# Minibinder mutations against shikimate kinase

The target was shikimate kinase from Alkalibacillus.

Target sequence: MTTIALIGFMGSGKTTIGQRLARSMEIPFVDTDDEIVNRVGMSVPEIFDHFGEQYFRSVESEILKSLSKKKCVVATGGGIIKLDTNRQMLRSDDFLTVWLDLTFDTVMKRIANDESRPLWNQDVEKRMSLFNSRQALYDDSSHFSVNVDGQPVEELIEEIKRYIYSYTMFGTKRQSDENR

Starting binder sequence: SREELRLLLEVIEKQIAFIRRKPSRPEIVQEMKANGLPPNVVDRFDKGDYTAEEMRRDLAKVRERLPEHVRDDLEFLPGLLEARERLKRELSQ

The predicted pose of the binder on its target:
């Protein structure tokens, strides 16, 4: 069995869903940002400040590679899809990559509920363009997606497990008559 | 149970829809044409109108010329198409 990778925009619930999924499947849970922090010995903001984004992305790529085929659930940072090499790994059979899909409307509501980021004083068109470009990268990097808007986590976990079952049973390396 | 089969079919339908959207994107259609895929194959992948057997046949001919980011997804599709038809038959009884 391969590694289950969760990708998605901020606010999609990667950590919460990932922890619950890992518990339900009785396999380890890993958060890539936590692994980066442990390896570098400083917080994510400190890493960006001292070494820059390019360094952060290089460590992130090494950690992602180390998790290939490790039989765990991995929650990723929202920007993991920025590097093509990461997208290639996530698309490959080294991972089963799930896009936790979150609508632009829900992101906008969550930002409005976060008083530090007022929606109405922002360039909505520019933010929509950024959102859509990120969504295209998640789409391109994933094997399937699950819509997380307004669903109970327990239902999301069962839906993701059905996708994992489908992928395992009907993958290209298996005969179509293997089951039923 | 019949409910479990319906939920599995729903997931398979979503997987099929997810996969077929990628080769329907204008930039991917353009890349397939530039890579020399036959026009009838490009049209079939673009429209998503194929059986498992048609998909396997086309893939055997064009795999090496497919855009990298859709190649593995399209190879996954024949098994899903067969599973969908099998589940539909079971649920129609």

All structures and outcomes here were computed, and none was confirmed by experiment.

## The target's F170 and the patch around D139

Trial 1 was A83L, in helix 5 of the binder, where the alanine lay against the target's F170. Carrying A83L, the binder was predicted to bind far less well than the running best, at this point the starting design. The mutant could not be placed reliably on the target, so its contacts were unknown. The space beside the F170 ring may have fitted a methyl group but nothing as bulky as leucine.

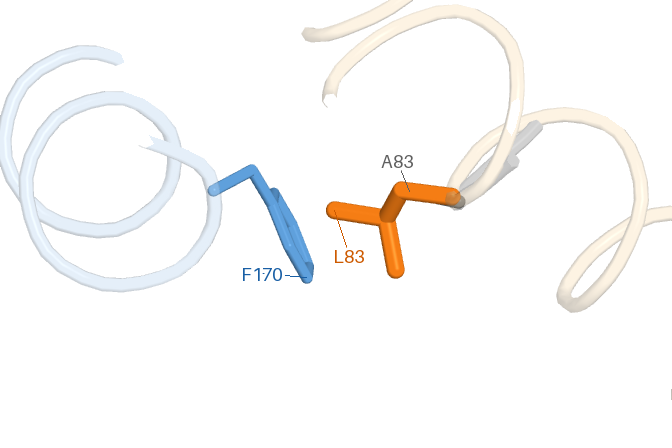
A83L beside target F170, laid onto the earlier design's pose, with the old side chain gray, the new one orange and target residues blue. Each close-up shows one of several predicted models, with close polar atoms joined by dashes; the text counts only contacts that most of the models share.

Trial 2 made the mutation F18R in binder helix 1. The phenylalanine rested on a broad target patch comprising W99, D139, S142, H143, F144 and S145. In this mutant, predicted binding was diminished. The arginine formed a salt bridge with D139, hydrogen-bonded to S142 and to the backbone of D139, S142 and H143, and leaned on F144. It did not reach W99 or S145, and in this design the polar bonds apparently failed to repay the loss of the ring's wider coverage.

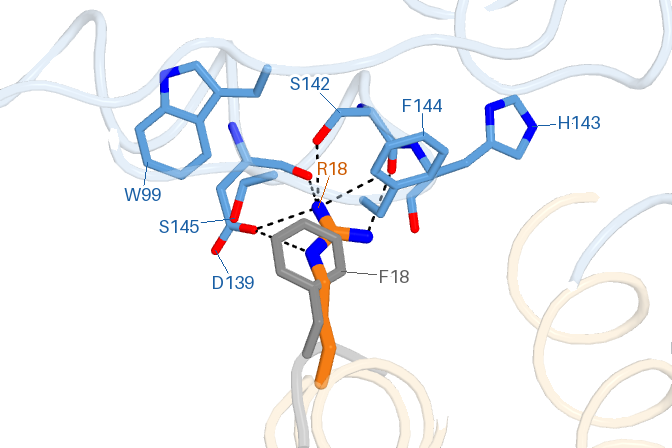
F18R with target W99, D139 and S142 to S145.

Trial 3, R25V, changed a binder loop residue that formed a salt bridge with the target's D140. The mutation weakened the modelled interaction with the target. No dependable binding geometry emerged. Valine is short and uncharged and cannot pair with an aspartate, so loss of the bridge was a plausible cause.

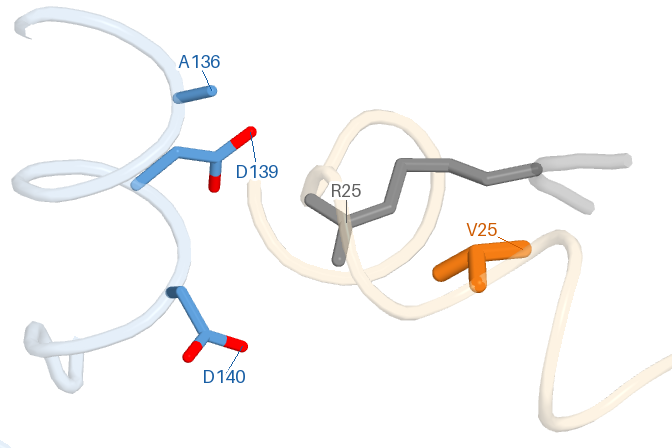
R25V near target A136, D139 and D140, laid onto the earlier design's pose.

## Along binder helices 1 and 5

Trial 4 introduced E75T in helix 5, where the glutamate only grazed the target's T172. Predicted binding under E75T was severely impaired, and the binder's position on the target became uncertain. So slight a contact did not explain the loss. One possibility was that threonine, which branches at its beta carbon and suits helices poorly, disturbed helix 5 next to binder F76, a residue lying against the target's Y167, F170 and G171.

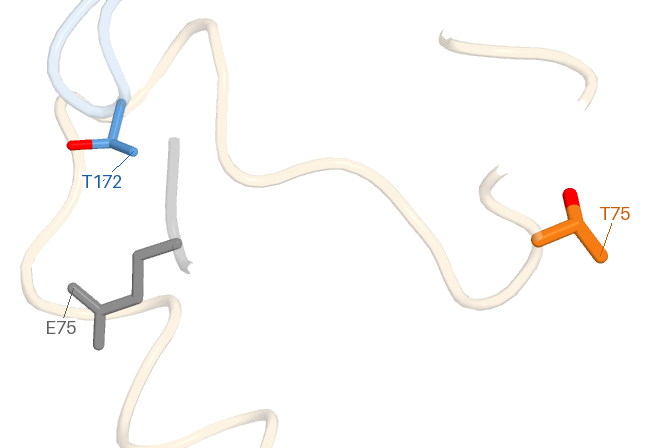
E75T near target T172, laid onto the earlier design's pose.

Trial 5 was I12M in helix 1, where the isoleucine made a nonpolar contact with the target's F170. Relative to the running best, I12M was likely detrimental to binding. The prediction gave no trustworthy arrangement of the complex. Methionine is also hydrophobic, but it is longer and more flexible, which suggested that the compact shape of isoleucine mattered here.

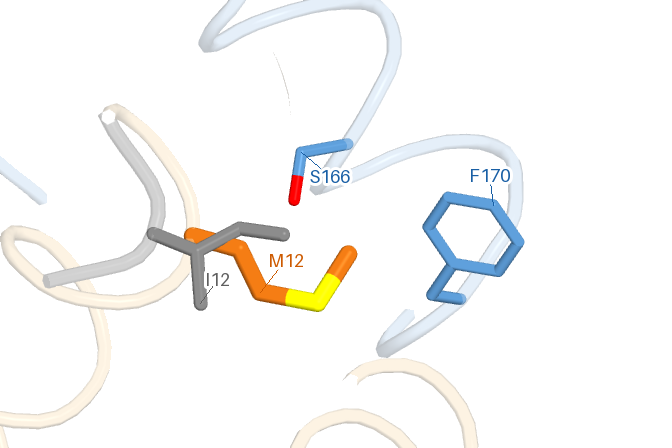
I12M with target S166 and F170.

Trial 6, L7E, replaced a helix 1 leucine that sat against the target's R162. With this mutation, the binder was expected to bind much more weakly than the running best. Although a glutamate might seem a natural partner for arginine, the mutant found no well-defined position on the target. Arginine also has a hydrocarbon stalk, and a close fit of leucine against it may have been worth more than an opposite charge.

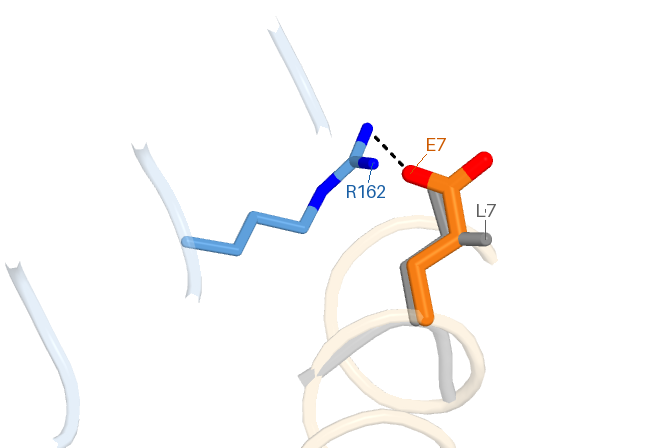
L7E beside target R162.

Trial 7 was F18I, at the helix 1 phenylalanine that covered the target's W99, D139 and S142 to S145. Modelled binding of the mutant was reduced, and its placement was too uncertain to assign contacts. Isoleucine probably could neither span the patch as the ring did nor offer hydrogen bonds in exchange.

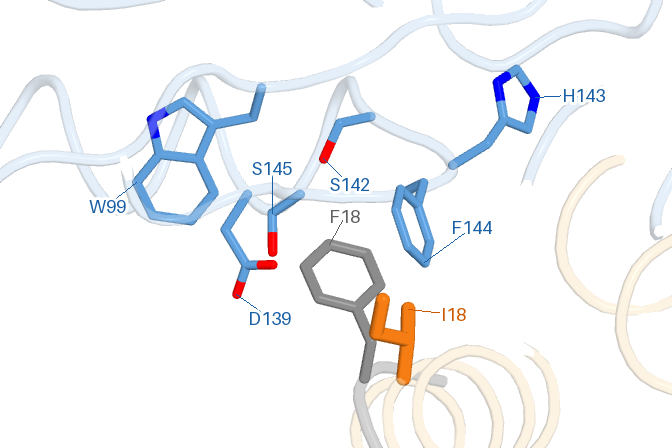
F18I with target W99, D139 and S142 to S145.

Trial 8 introduced G79N in helix 5, where the glycine only brushed the target's F170. The mutation strengthened the predicted interaction and was carried forward into the running best. The asparagine lay against F170 and hydrogen-bonded to its backbone. Elsewhere, binder E68 came near the like-charged target D93, and binder F18 lost contact with target S145. The gain probably came from filling an empty spot with an amide that could bond to the main chain at the end of a target helix.

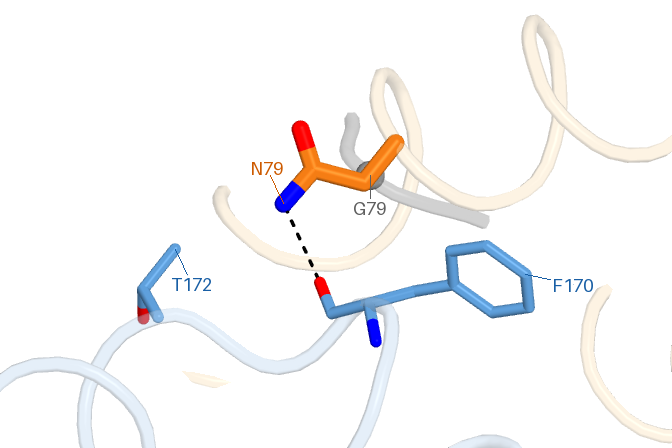
G79N with target F170 and T172.

Trial 9 was V11W in helix 1, where the valine nestled against the target's R162 and Y163. Computed binding under V11W fell sharply, and no reliable complex was obtained. Tryptophan was probably much too large for this site, and could have held helix 1 away from the target helix it lay along.

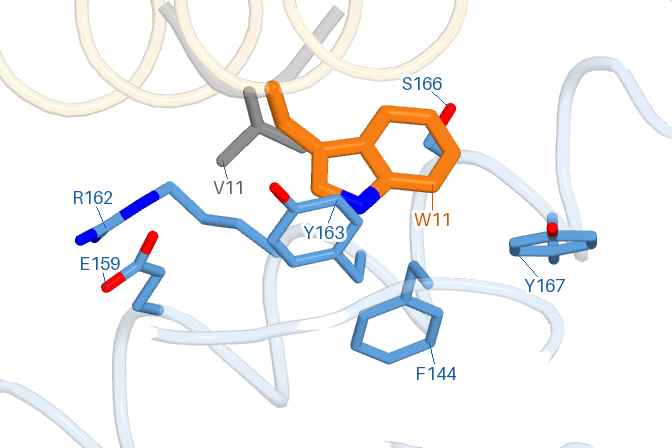
V11W among target F144, E159, R162, Y163, S166 and Y167, laid onto the earlier design's pose.

Trial 10, E3R, reversed a charge near the start of helix 1, at a residue with no consistent contact with the target. The mutation was predicted to benefit binding, and it joined G79N in the running best. The arginine made no lasting contact either, and the only new feature was that binder D72 sat near the like-charged target D93. The contacts therefore did not account for the gain, which may have come indirectly from the binder's overall charge or the behavior of its helix.

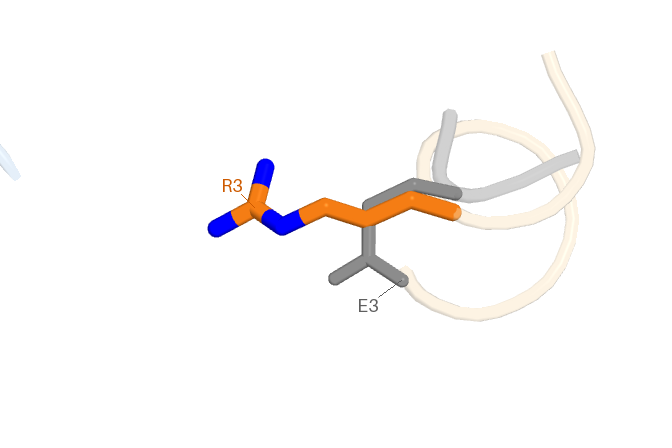
E3R, with no target residue close enough to be drawn.

## Facing the target's F170 and R162

Trial 11 made the mutation N79T in helix 5. The asparagine touched the target's F170 and hydrogen-bonded to its backbone. Carrying N79T, the binder was greatly impaired in predicted binding compared with the running best. The model could not settle on how it sat on the target. Threonine is polar too, but its hydroxyl has less reach than the amide and may have missed the backbone, while its branching may have strained the helix.

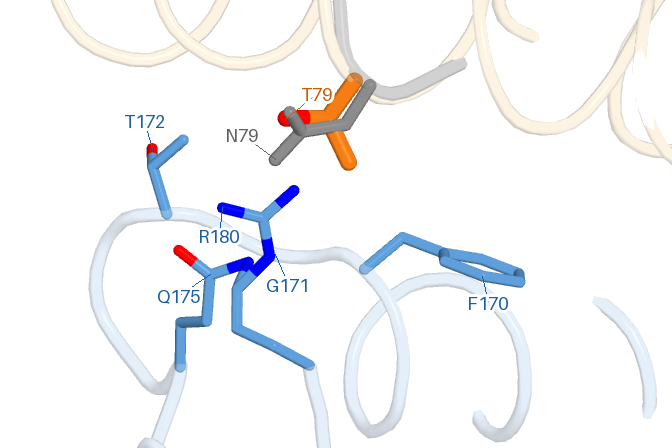
N79T with target F170, G171, T172, Q175 and R180.

Trial 12 was A83Y, at the helix 5 alanine adjoining the target's F170. Predicted binding of this mutant was greatly diminished. There was no credible bound arrangement, and so no evidence of stacking between the two rings. Leucine and tyrosine had now both done badly here, consistent with a site that had room only for a small side chain.

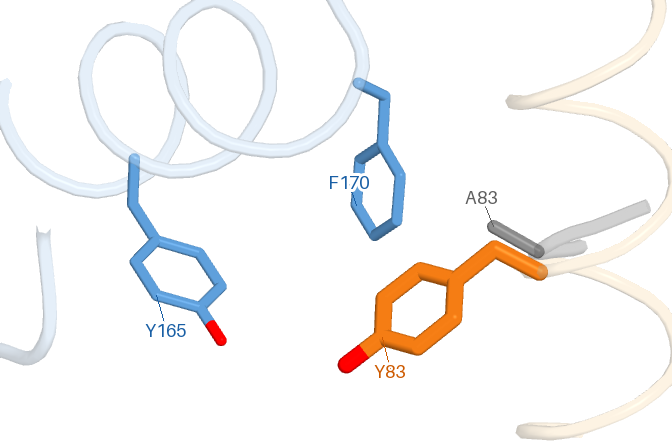
A83Y with target Y165 and F170.

Trial 13, L7Y, changed the helix 1 leucine lying on the target's R162. The mutation greatly weakened the computed interaction. The tyrosine still lay against R162, and binder E68 even gained a salt bridge with target K173, so the contacts alone did not explain the drop. Together with L7E, the result suggested that this position preferred the size and aliphatic character of leucine to a charged or aromatic group.

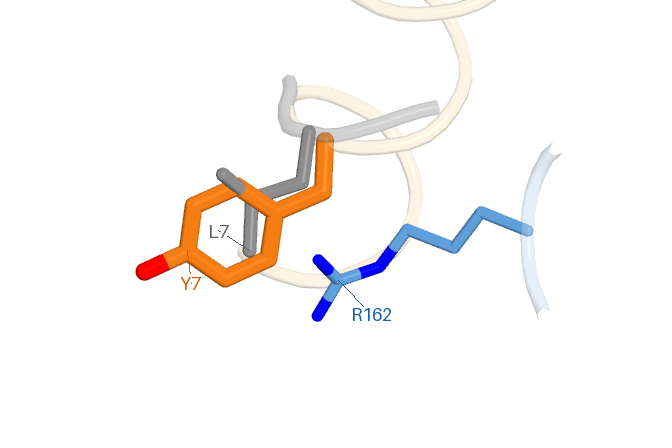
L7Y beside target R162.

## Around the target's D93 and D139

Trial 14 introduced D72P in helix 5, where the aspartate sat close to the target's D93, another negative charge. Predicted binding under D72P was essentially preserved, and the running best stayed as it was. The proline had no persistent contact with the target. Binder E68 was no longer close to D93, and binder R25 gained a salt bridge with target D139. Either the repulsion had cost little, or its relief was offset by placing proline in a helix.

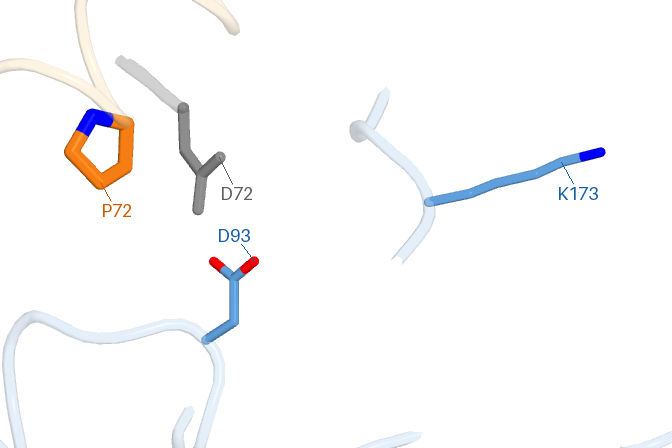
D72P with target D93 and K173.

Trial 15 was D72Q, at the same aspartate near the target's D93. Relative to the running best, the mutation was likely neutral for binding, and it was not kept. The glutamine rested against D93, and binder E68 picked up a contact with target S92. Two very different uncharged replacements had made little difference, which suggested that this pair of like charges mattered little, perhaps because water screened it.

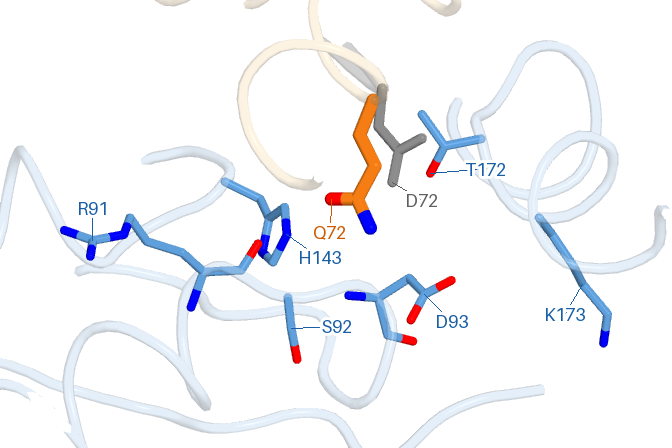
D72Q with target R91, S92, D93, H143, T172 and K173.

Trial 16 applied F18R to the running best, which now carried E3R and G79N. In this design the helix 1 phenylalanine touched the target's S142, H143 and F144. Carrying F18R, the binder was improved in predicted binding, and the mutation was kept. The arginine lay against H143 and F144, formed a salt bridge with D139, and hydrogen-bonded to S142 and to the backbone of D139, S142 and H143. Binder K22 lost its hydrogen bond to the S142 backbone.

The same mutation had lowered predicted binding in trial 2, with nearly the same polar bonds. By trial 16, however, the phenylalanine no longer touched W99, D139 or S145, so there was probably less to lose by replacing it. The trials did not separate whether E3R, G79N or both had changed the balance.

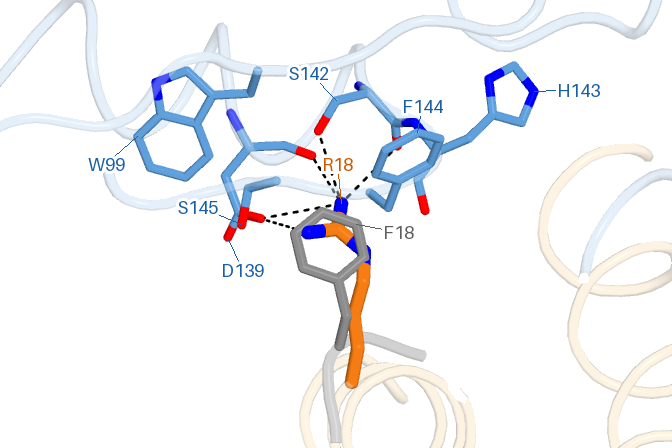
F18R with target W99, D139 and S142 to S145.

## The interface as a whole

The best design overall carried E3R, F18R and G79N. It was predicted to bind far better than the starting design, and its interface was modelled with confidence.

Final binder sequence: SRRELRLLLEVIEKQIARIRRKPSRPEIVQEMKANGLPPNVVDRFDKGDYTAEEMRRDLAKVRERLPEHVRDDLEFLPNLLEARERLKRELSQ

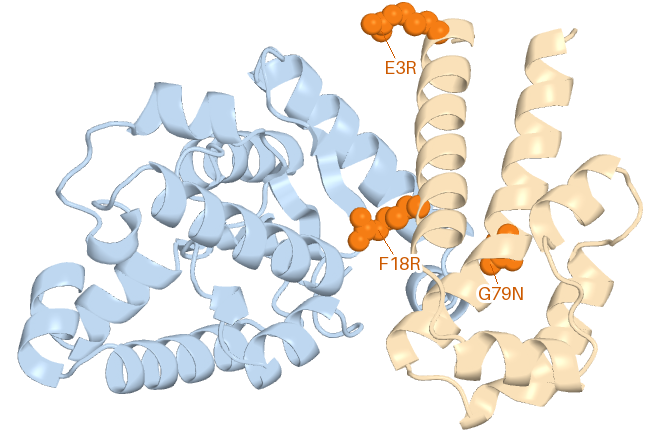
The final complex, with the target pale blue, the binder pale orange and the side chains that differ from the start shown as orange spheres.

The predictions favored a close, mostly nonpolar fit along the target helix running from R162 to F170. Binder L7 and V11 lay on R162, with V11 also touching Y163, while I12, F76, N79 and A83 gathered around F170. The preferred side chains were leucine at 7, valine at 11, isoleucine at 12, a small alanine at 83, and an asparagine at 79 that could reach the F170 backbone. Binder L8, Q15 and F76 also met this helix but were never varied.

Beside that surface, the predictions favored positive residues facing the target's acidic side chains: binder K14 paired with E159, and R18 and R21 with D139. Arginine at 18 also bonded to the target backbone, but it was preferred to phenylalanine only once E3R and G79N were present. Arginine at 3 was favored without any steady contact, and removing the negative charge at 72 brought no clear benefit.

The changes to avoid, according to the predictions, were added bulk at binder positions 11 and 83, glutamate or tyrosine at 7, methionine at 12, threonine at 75 or 79, isoleucine at 18, and valine in place of the loop arginine at 25.